Scientist: What surface does this nanobody cover on its target?

Colleague: The target is a bacterial transcriptional regulator of the XRE family, and the nanobody covers a largely hydrophobic patch of helices and loops, with some charged side chains. Every structure and binding effect we discuss is computed, not measured.

Scientist: I number each chain sequentially, without an antibody numbering scheme.

The target is: MTVDYETSSGNVFADLGLDNADELFIRAQLGIQVFKIIRERNLTQKDAAELLGIKQPEVSAIMCGKFDRFSQERLIGFLNRLEQKVVIQVSPHLEGEPYQHVAIS

The starting nanobody is: QLQLVESGGGLVQAGGSLRLSCTASGRVNFMGWFRQGPGKEREFVARISESGGSTYYADSVKGRFTISRDNAKNTLYLQMNSLKSEDTAVYYCAALYFDPGAGNGLNESWGKGTRVTVSS

Modelled complex:
């Protein structure tokens, strides 16, 4: 019998016991946006590499969902090169919420 | 949906060895092993990165178990040596995979488990 995901934390990295699960989840949330924009604009991997200032194997990693290979700083930079504004909002931490999350508008 | 199928469980004497296998129906990123002993909660055993270059083990199995993967076969392995009675459990394979067409784009999948019984 498989684990009932009704008991999942909502963070797949945490479900697999990764110590840095919250940080990895933020990378995935940012990386998914990079992936979606590249796909929406129909960029070739060569064109995406030039636009993002990276090599084609790194674009391939993004297109395969390997977002853990990139720091949050790098992923934010990719979004900026794709003409996306990233807003960082700091507010008091409320009990029962994560200290970091990504909201997409 | 990604499917995971475990095999290799069985009855083994304490001090013995077993090798578990888990075959994925498609490409996966992180893979790992979990286990649930009688009357216990499911616990982490071992995890391996997509490339196979990074491994991590629960303290209770370090030095006795070895995780590995063969990406050409989409298969995860757990070599279990120096087995103890407390290793008796159902062992589950788990994986993370990227599916941009499904929900959040990041999904997990779990196998149905394979039973390991370590007798004294």
């Amino acid at each position: 019998m498989t684990v009932d995901y009704e008991t999942s934390s909502g963070n797949v990295f945490a479900d697999l016991g990764l110590d840095n699960a919250d940080e990895l989840f933020i990378r995935a949330q940012l990386g998914i946006q990079v992936f979606k924009i590249i796909r929406e604009r129909n960029l070739t991997q060569k064109d995406a590499a030039e636009l993002l200032g990276i090599k084609q194997p790194e674009v391939s990693a993004i297109m395969c969902g390997k977002f853990d290979r990139f720091s949050q700083e790098r992923l934010i930079g990719f979004l900026n090169r794709l003409e996306q504004k990233v807003v960082i909002q700091v507010s008091p931490h409320l009990e029962g919420e994560p200290y970091q999350h990504v909201a997409i508008s | 949906q990604l499917q995971l199928v475990e095999s290799g469980g069985g009855l083994v004497q304490a001090g013995g060895s077993l090798r578990l296998s888990c075959t994925a129906s498609g490409r996966v990123n992180f893979m790992g092993w979990f286990r649930q002993g009688p009357g216990k909660e499911r616990e982490f055993v071992a995890r391996i990165s997509e490339s196979g270059g990074s491994t991590y083990y629960a303290d209770s199995v370090k030095g006795r178990f070895t995780i590995s993967r063969d990406n050409a076969k989409n298969t995860l392995y757990l070599q279990m040596n120096s087995l103890k009675s407390e290793d008796t459990a159902v062992y589950y394979c788990a994986a993370l995979y990227f599916d941009p067409g499904a929900g959040n784009g990041l999904n997990e999948s779990w196998g149905k488990g394979t039973r390991v019984t370590v007798s004294s």

Each mutant is compared with the parent sequence, meaning the best design so far. Does changing the binder's Asn29 to Tyr improve recognition of the target?

Colleague: No, predicted recognition worsens. Asn29 only grazes the target's Cys64, Gly65 and Lys66. Tyrosine reaches target Ala28 and Phe67 and hydrogen bonds to the backbone of target Leu24, but the binder shifts, and its Leu96 leaves target Leu16. Fitting the ring in seems to cost existing packing.

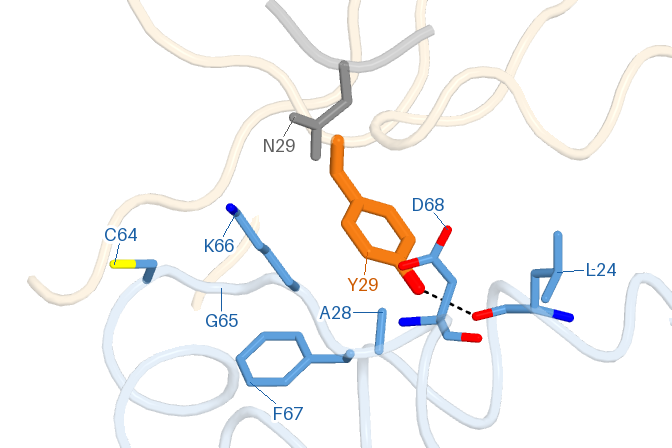
Asn29 to Tyr, with the old side chain gray, the new one orange, and target residues including Leu24, Ala28 and Phe67 blue. Each close-up shows one of several predicted models, with close polar atoms joined by dashes; the text counts only contacts that most of the models share.

Scientist: With Arg47 to Trp, is binding tightened or loosened?

Colleague: Loosened, going by the prediction. Arg47 rests against target Leu18, and tryptophan touches target Leu16 as well. However, the binder moves, and its Glu50 loses a salt bridge to target Lys66 and approaches the like charge of target Asp68. That may outweigh the added hydrophobic contact.

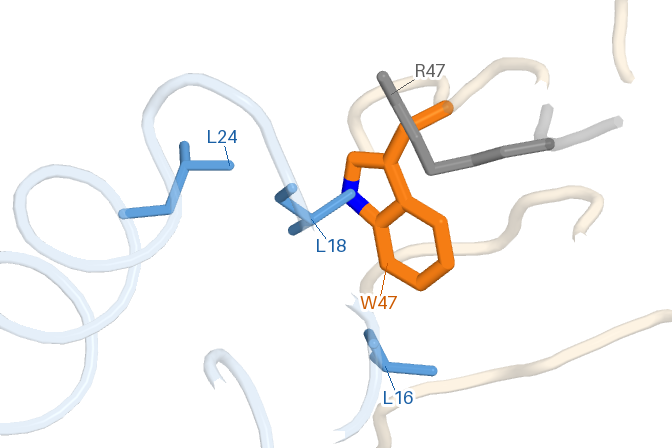
Arg47 to Trp, beside target Leu16, Leu18 and Leu24.

Scientist: Is the mutant with Phe30 to Leu and Gly103 to Glu a stronger binder?

Colleague: Yes, it is predicted to be stronger, and it becomes the parent sequence. Phe30 lies against target Phe13 and Asp68, whereas leucine meets target Leu16 and Leu18, a plausible aliphatic match. Gly103 has no consistent contact, and glutamate just brushes target Ile32. The substitutions come together, so neither can take the credit alone.

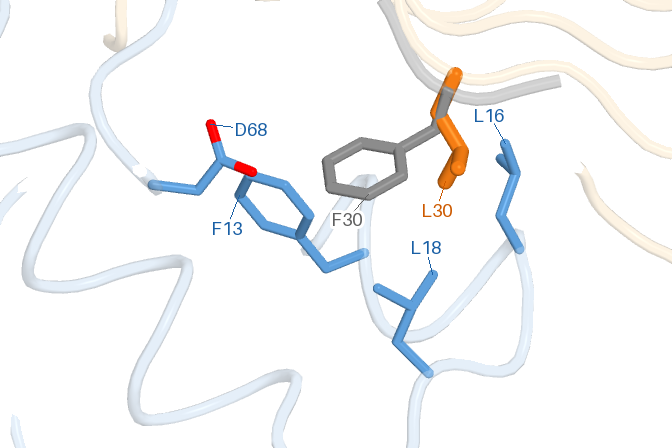
Phe30 to Leu, with target Phe13, Leu16, Leu18 and Asp68.

Scientist: Is Asn107 to Lys worth synthesizing if I want tighter binding?

Colleague: No, it is expected to bind worse. Asn107 lightly touches target Val12, while lysine finds no lasting partner. The binder repositions, separating its Arg47 from target Leu18 and its Asn104 from target Phe25, and breaking the Glu50 salt bridge. The harm appears to be indirect.

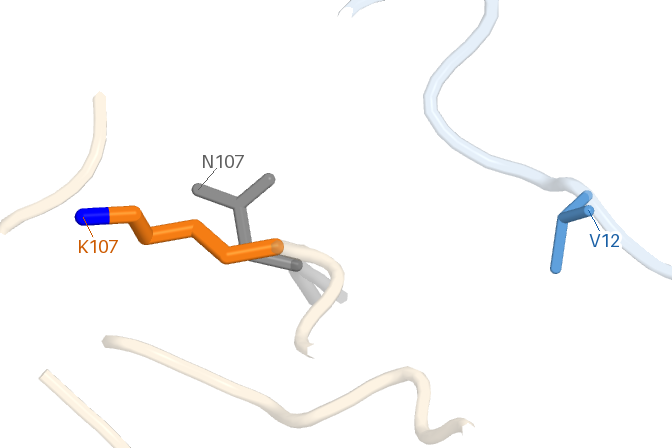
Asn107 to Lys, near target Val12.

Scientist: Is binding worse or better with Phe98 to Arg?

Colleague: Far worse, in the prediction. Phe98 sits against the target's Phe35, Cys64 and Gly65. With arginine, no reliable binding arrangement emerges, so I can't describe new contacts. A flexible, charged side chain is probably a poor replacement for a nonpolar ring here.

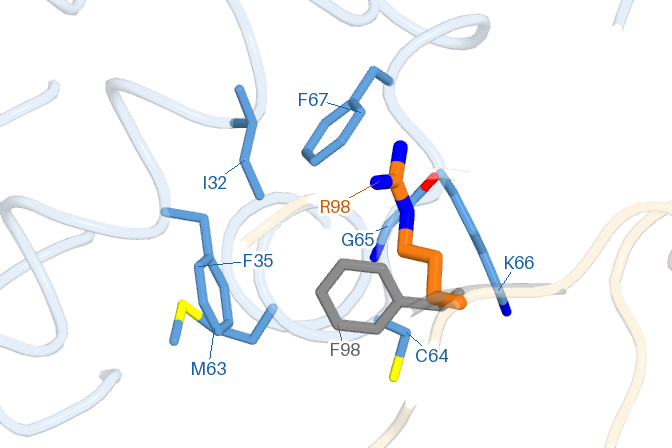
Phe98 to Arg, with the mutant laid onto the parent's pose near target Phe35, Cys64 and Gly65.

Scientist: Tell me what Pro100 to Asn does to affinity.

Colleague: It lowers predicted affinity sharply. Both residues contact target Phe35, and the asparagine's backbone adds a hydrogen bond to target Arg39. Yet the binder shifts, its Leu96 leaving target Val12 and its Phe98 leaving target Cys64. Proline's rigidity may hold this loop in a useful shape.

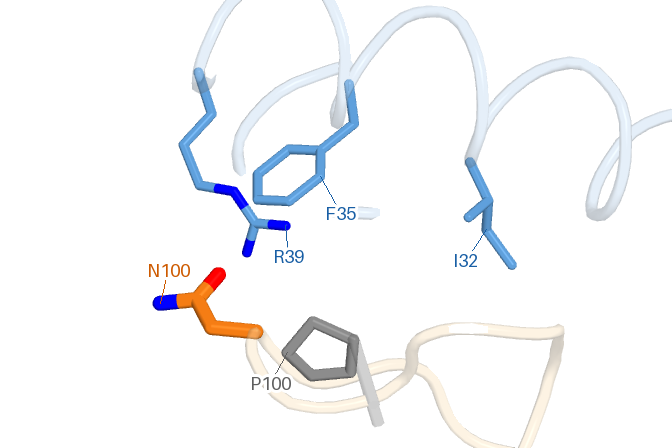
Pro100 to Asn, with target Ile32, Phe35 and Arg39.

Scientist: Do Arg47 to His and Phe98 to Tyr together improve recognition?

Colleague: No, modelled recognition is much worse. In the parent sequence, Arg47 covers target Leu18 and Phe98 covers the patch around target Phe35. The mutant can't be placed with confidence, and this pair alone doesn't tell us which substitution is responsible.

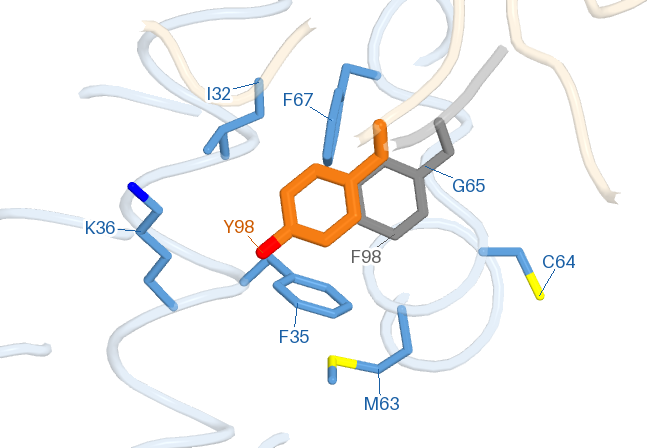
Phe98 to Tyr, with target residues including Phe35, Cys64 and Gly65.

Scientist: Does Phe98 to Leu tighten or loosen binding?

Colleague: It loosens it, by the look of the model. Leucine gives up the ring's contacts for target Ala28, Lys66, Phe67 and Asp68 as the binder moves, and binder Glu50 loses its salt bridge. Being hydrophobic apparently isn't enough at this position, where shape seems to matter too.

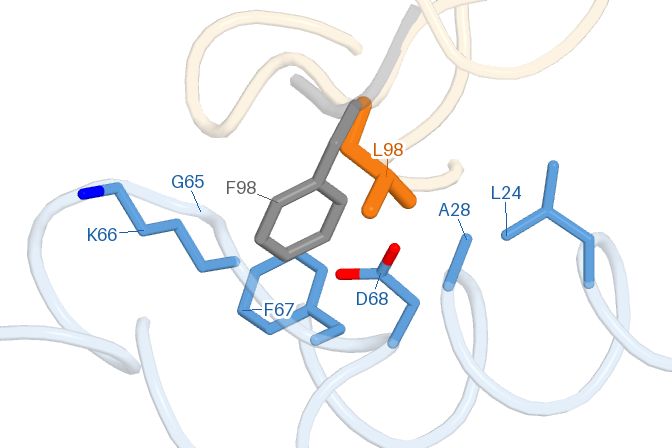
Phe98 to Leu, with the old binder laid onto the new pose near target Ala28, Lys66, Phe67 and Asp68.

Scientist: Does combining Arg47 to Leu with Leu96 to Phe make a stronger binder?

Colleague: No, it is predicted to be far weaker. Besides replacing the arginine on target Leu18, it enlarges Leu96, which nestles against target Val12, Phe13 and Leu16. Crowding is possible, but there is no dependable complex to inspect, and the two effects can't be separated.

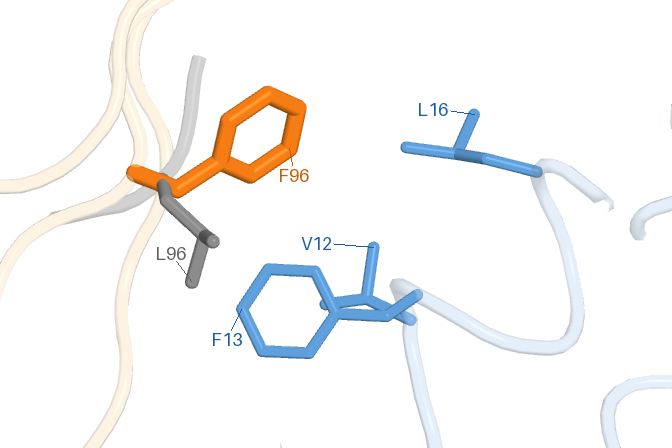
Leu96 to Phe, beside target Val12, Phe13 and Leu16.

Scientist: For tighter binding, should I synthesize Asn29 to His with Leu106 to Lys?

Colleague: No, its computed binding is far worse. Asn29 only skims the target around Gly65, while Leu106 leans on target Phe13. Putting a charge against that ring could be costly, but the mutant's placement is too uncertain to show this, and histidine may contribute.

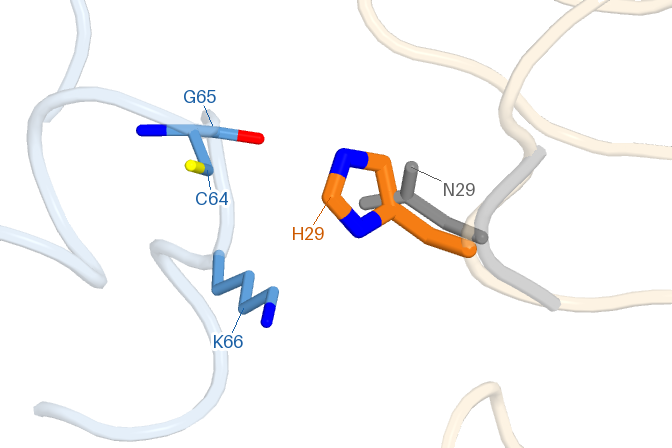
Asn29 to His, with the mutant laid onto the parent's pose near target Cys64, Gly65 and Lys66.

Scientist: Is binding worse or better with Arg47 to Met plus Gly105 to Leu?

Colleague: Much worse, as modelled. Methionine keeps the contact with target Leu18 and adds Leu16. Gly105 scarcely reaches target Ile32, while leucine lies against target Ile32, Phe35 and Lys36. Binder Asn104 and Glu108 lose target Phe25 and Val12, respectively, but the contacts don't readily explain so large a drop.

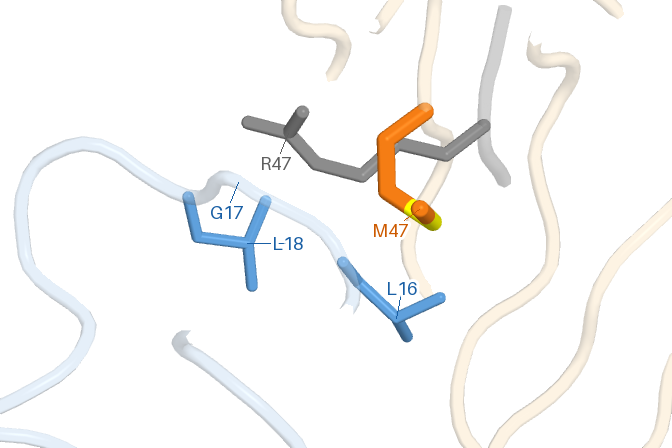
Arg47 to Met, with target Leu16, Gly17 and Leu18.

Scientist: What do Leu96 to Trp and Phe98 to Trp together do to affinity?

Colleague: They greatly lower predicted affinity. Leu96 normally fits beside target Phe13, and Phe98 beside target Phe35. The mutant has no convincing pose. These hydrophobic patches may lack room for tryptophan, though either substitution could be at fault.

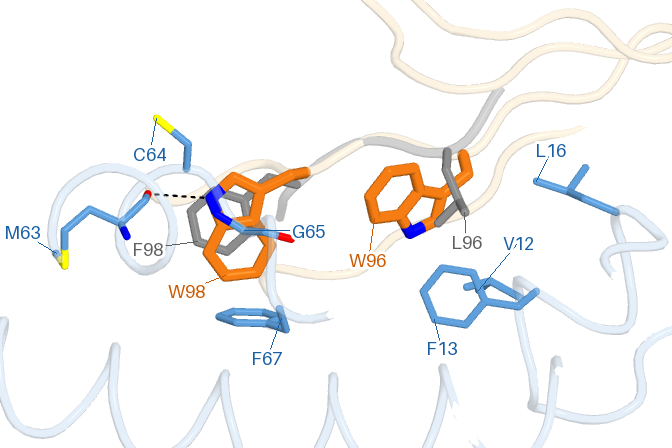
Leu96 to Trp and Phe98 to Trp, with target residues including Val12, Phe13, Leu16, Cys64 and Gly65.

Scientist: Does Arg47 to Lys confer improved recognition?

Colleague: No, computed recognition falls steeply. Lysine keeps the positive charge and the contact with target Leu18, but the binder shifts, and its Glu50 trades the salt bridge with target Lys66 for a place near target Asp68. Charge alone seems insufficient, so arginine's reach or its flat guanidinium group may matter.

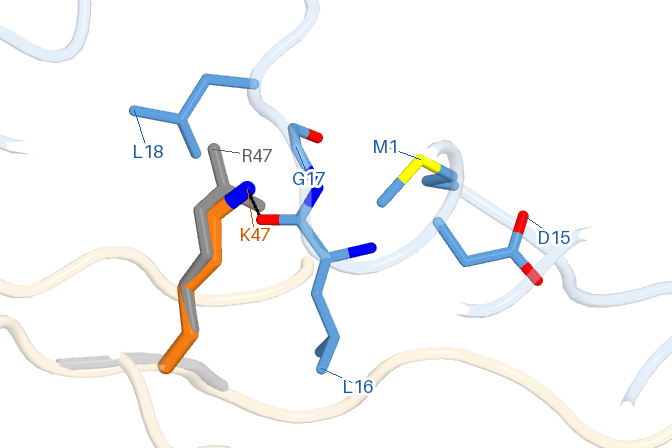
Arg47 to Lys, with the old binder laid onto the new pose near target Leu16, Gly17 and Leu18.

Scientist: With Gly105 to Phe, is binding tightened or loosened?

Colleague: Seemingly neither, in the prediction, so the parent sequence keeps glycine. Where glycine hardly touches target Ile32, the ring covers target Ile32, Phe35 and Lys36. The binder moves, its Pro100 backbone gaining a hydrogen bond to target Arg39 while its Asn104 leaves target Phe25. Gains and losses may cancel.

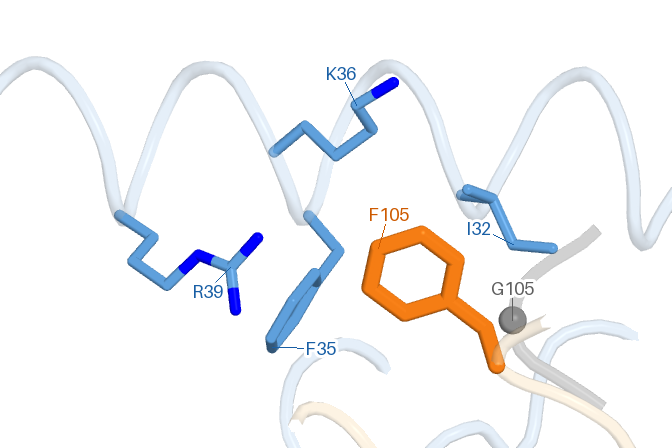
Gly105 to Phe, with target Ile32, Phe35, Lys36 and Arg39.

Scientist: Is the Asn104 to Ser mutant a stronger binder?

Colleague: Yes, it is modelled as stronger, and serine joins Leu30 and Glu103 in the parent sequence. Both asparagine and serine contact target Phe25, and elsewhere binder Ala94 now meets target Leu16. The smaller polar side chain may let the binder settle more closely, although the local contact gives no clear explanation.

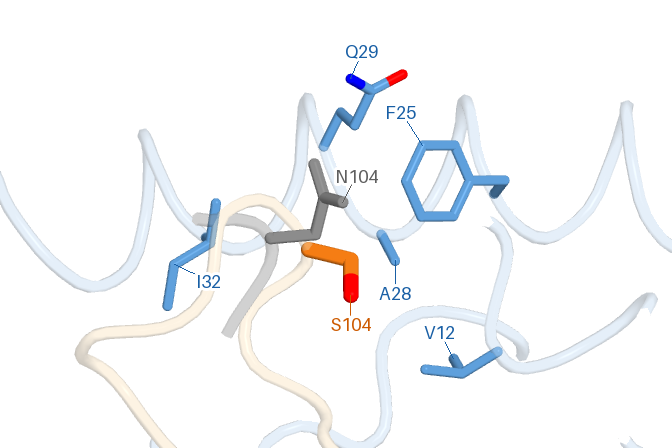
Asn104 to Ser, with target residues including Phe25, Ala28 and Gln29.

Scientist: Is Arg47 to Tyr with Phe98 to Met worth making for tighter binding?

Colleague: No, it is expected to bind far worse. In the current parent sequence, Arg47 touches target Leu18 and hydrogen bonds to the backbone of target Gly17. Tyrosine bonds instead to the backbone of target Ala21 and spreads over target Phe13, Leu18 and Leu24. Methionine keeps target Phe35 but exchanges Cys64 and Gly65 for Ile32 and Phe67. The displaced binder also loses its Glu50 salt bridge, suggesting a poorer overall fit.

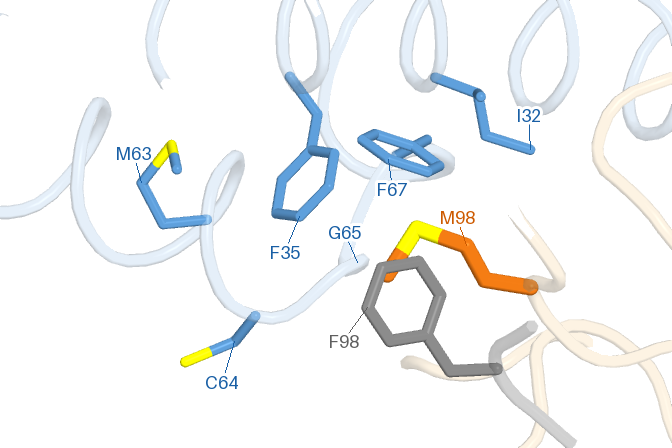
Phe98 to Met, with target residues including Ile32, Phe35 and Phe67.

Scientist: Is binding worse or better with Phe98 to Tyr alone?

Colleague: Far worse, according to the prediction. Tyrosine contacts target Ile32 and Phe35 but loses Cys64 and Gly65, and the binder adopts a different pose. The only addition is a hydroxyl, so the original site probably can't accommodate its length or polarity.

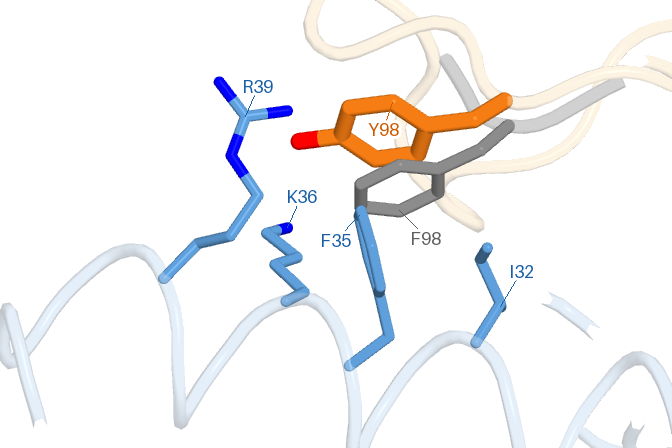
Phe98 to Tyr, with the old binder laid onto the new pose near target Ile32, Phe35, Lys36 and Arg39.

Scientist: Which design comes out best overall?

Colleague: The one carrying Phe30 to Leu, Gly103 to Glu and Asn104 to Ser. Its predicted binding is far better than the starting nanobody's, with moderate confidence in the modelled interface.

Its sequence is: QLQLVESGGGLVQAGGSLRLSCTASGRVNLMGWFRQGPGKEREFVARISESGGSTYYADSVKGRFTISRDNAKNTLYLQMNSLKSEDTAVYYCAALYFDPGAESGLNESWGKGTRVTVSS

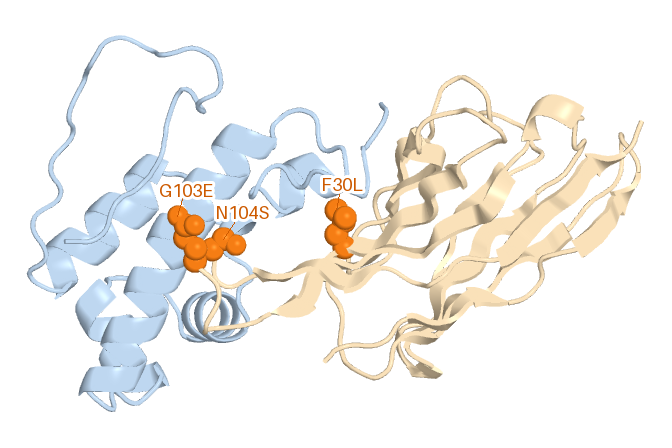
The whole final complex, with the target pale blue, the binder pale orange, and side chains that differ from the start as orange spheres.

Scientist: So what does this target want from a binder?

Colleague: The predictions favor well-fitted nonpolar side chains on two patches. Binder Leu30, Phe34, Ala94, Leu96 and Leu106 cover the target's Val12, Phe13, Leu16 and Leu18. Binder Phe98 and Pro100 meet target Phe35, with Phe98 extending to target Cys64 and Gly65.

Around those patches, they favor arginine at binder position 47, against target Gly17 and Leu18, and a small serine at 104, against target Phe25. The best design also has binder Glu50 paired with target Lys66, and binder Glu103 hydrogen bonded to target Gln29.

They argue against replacing the binder's Arg47, Phe98 or Pro100, even where the substitution looks conservative, and against tyrosine at 29 or lysine at 107. Larger rings at 96 and a charge at 106 look risky, though that evidence comes only from paired substitutions. Be wary of added contacts that shift the binder off the ones it already makes.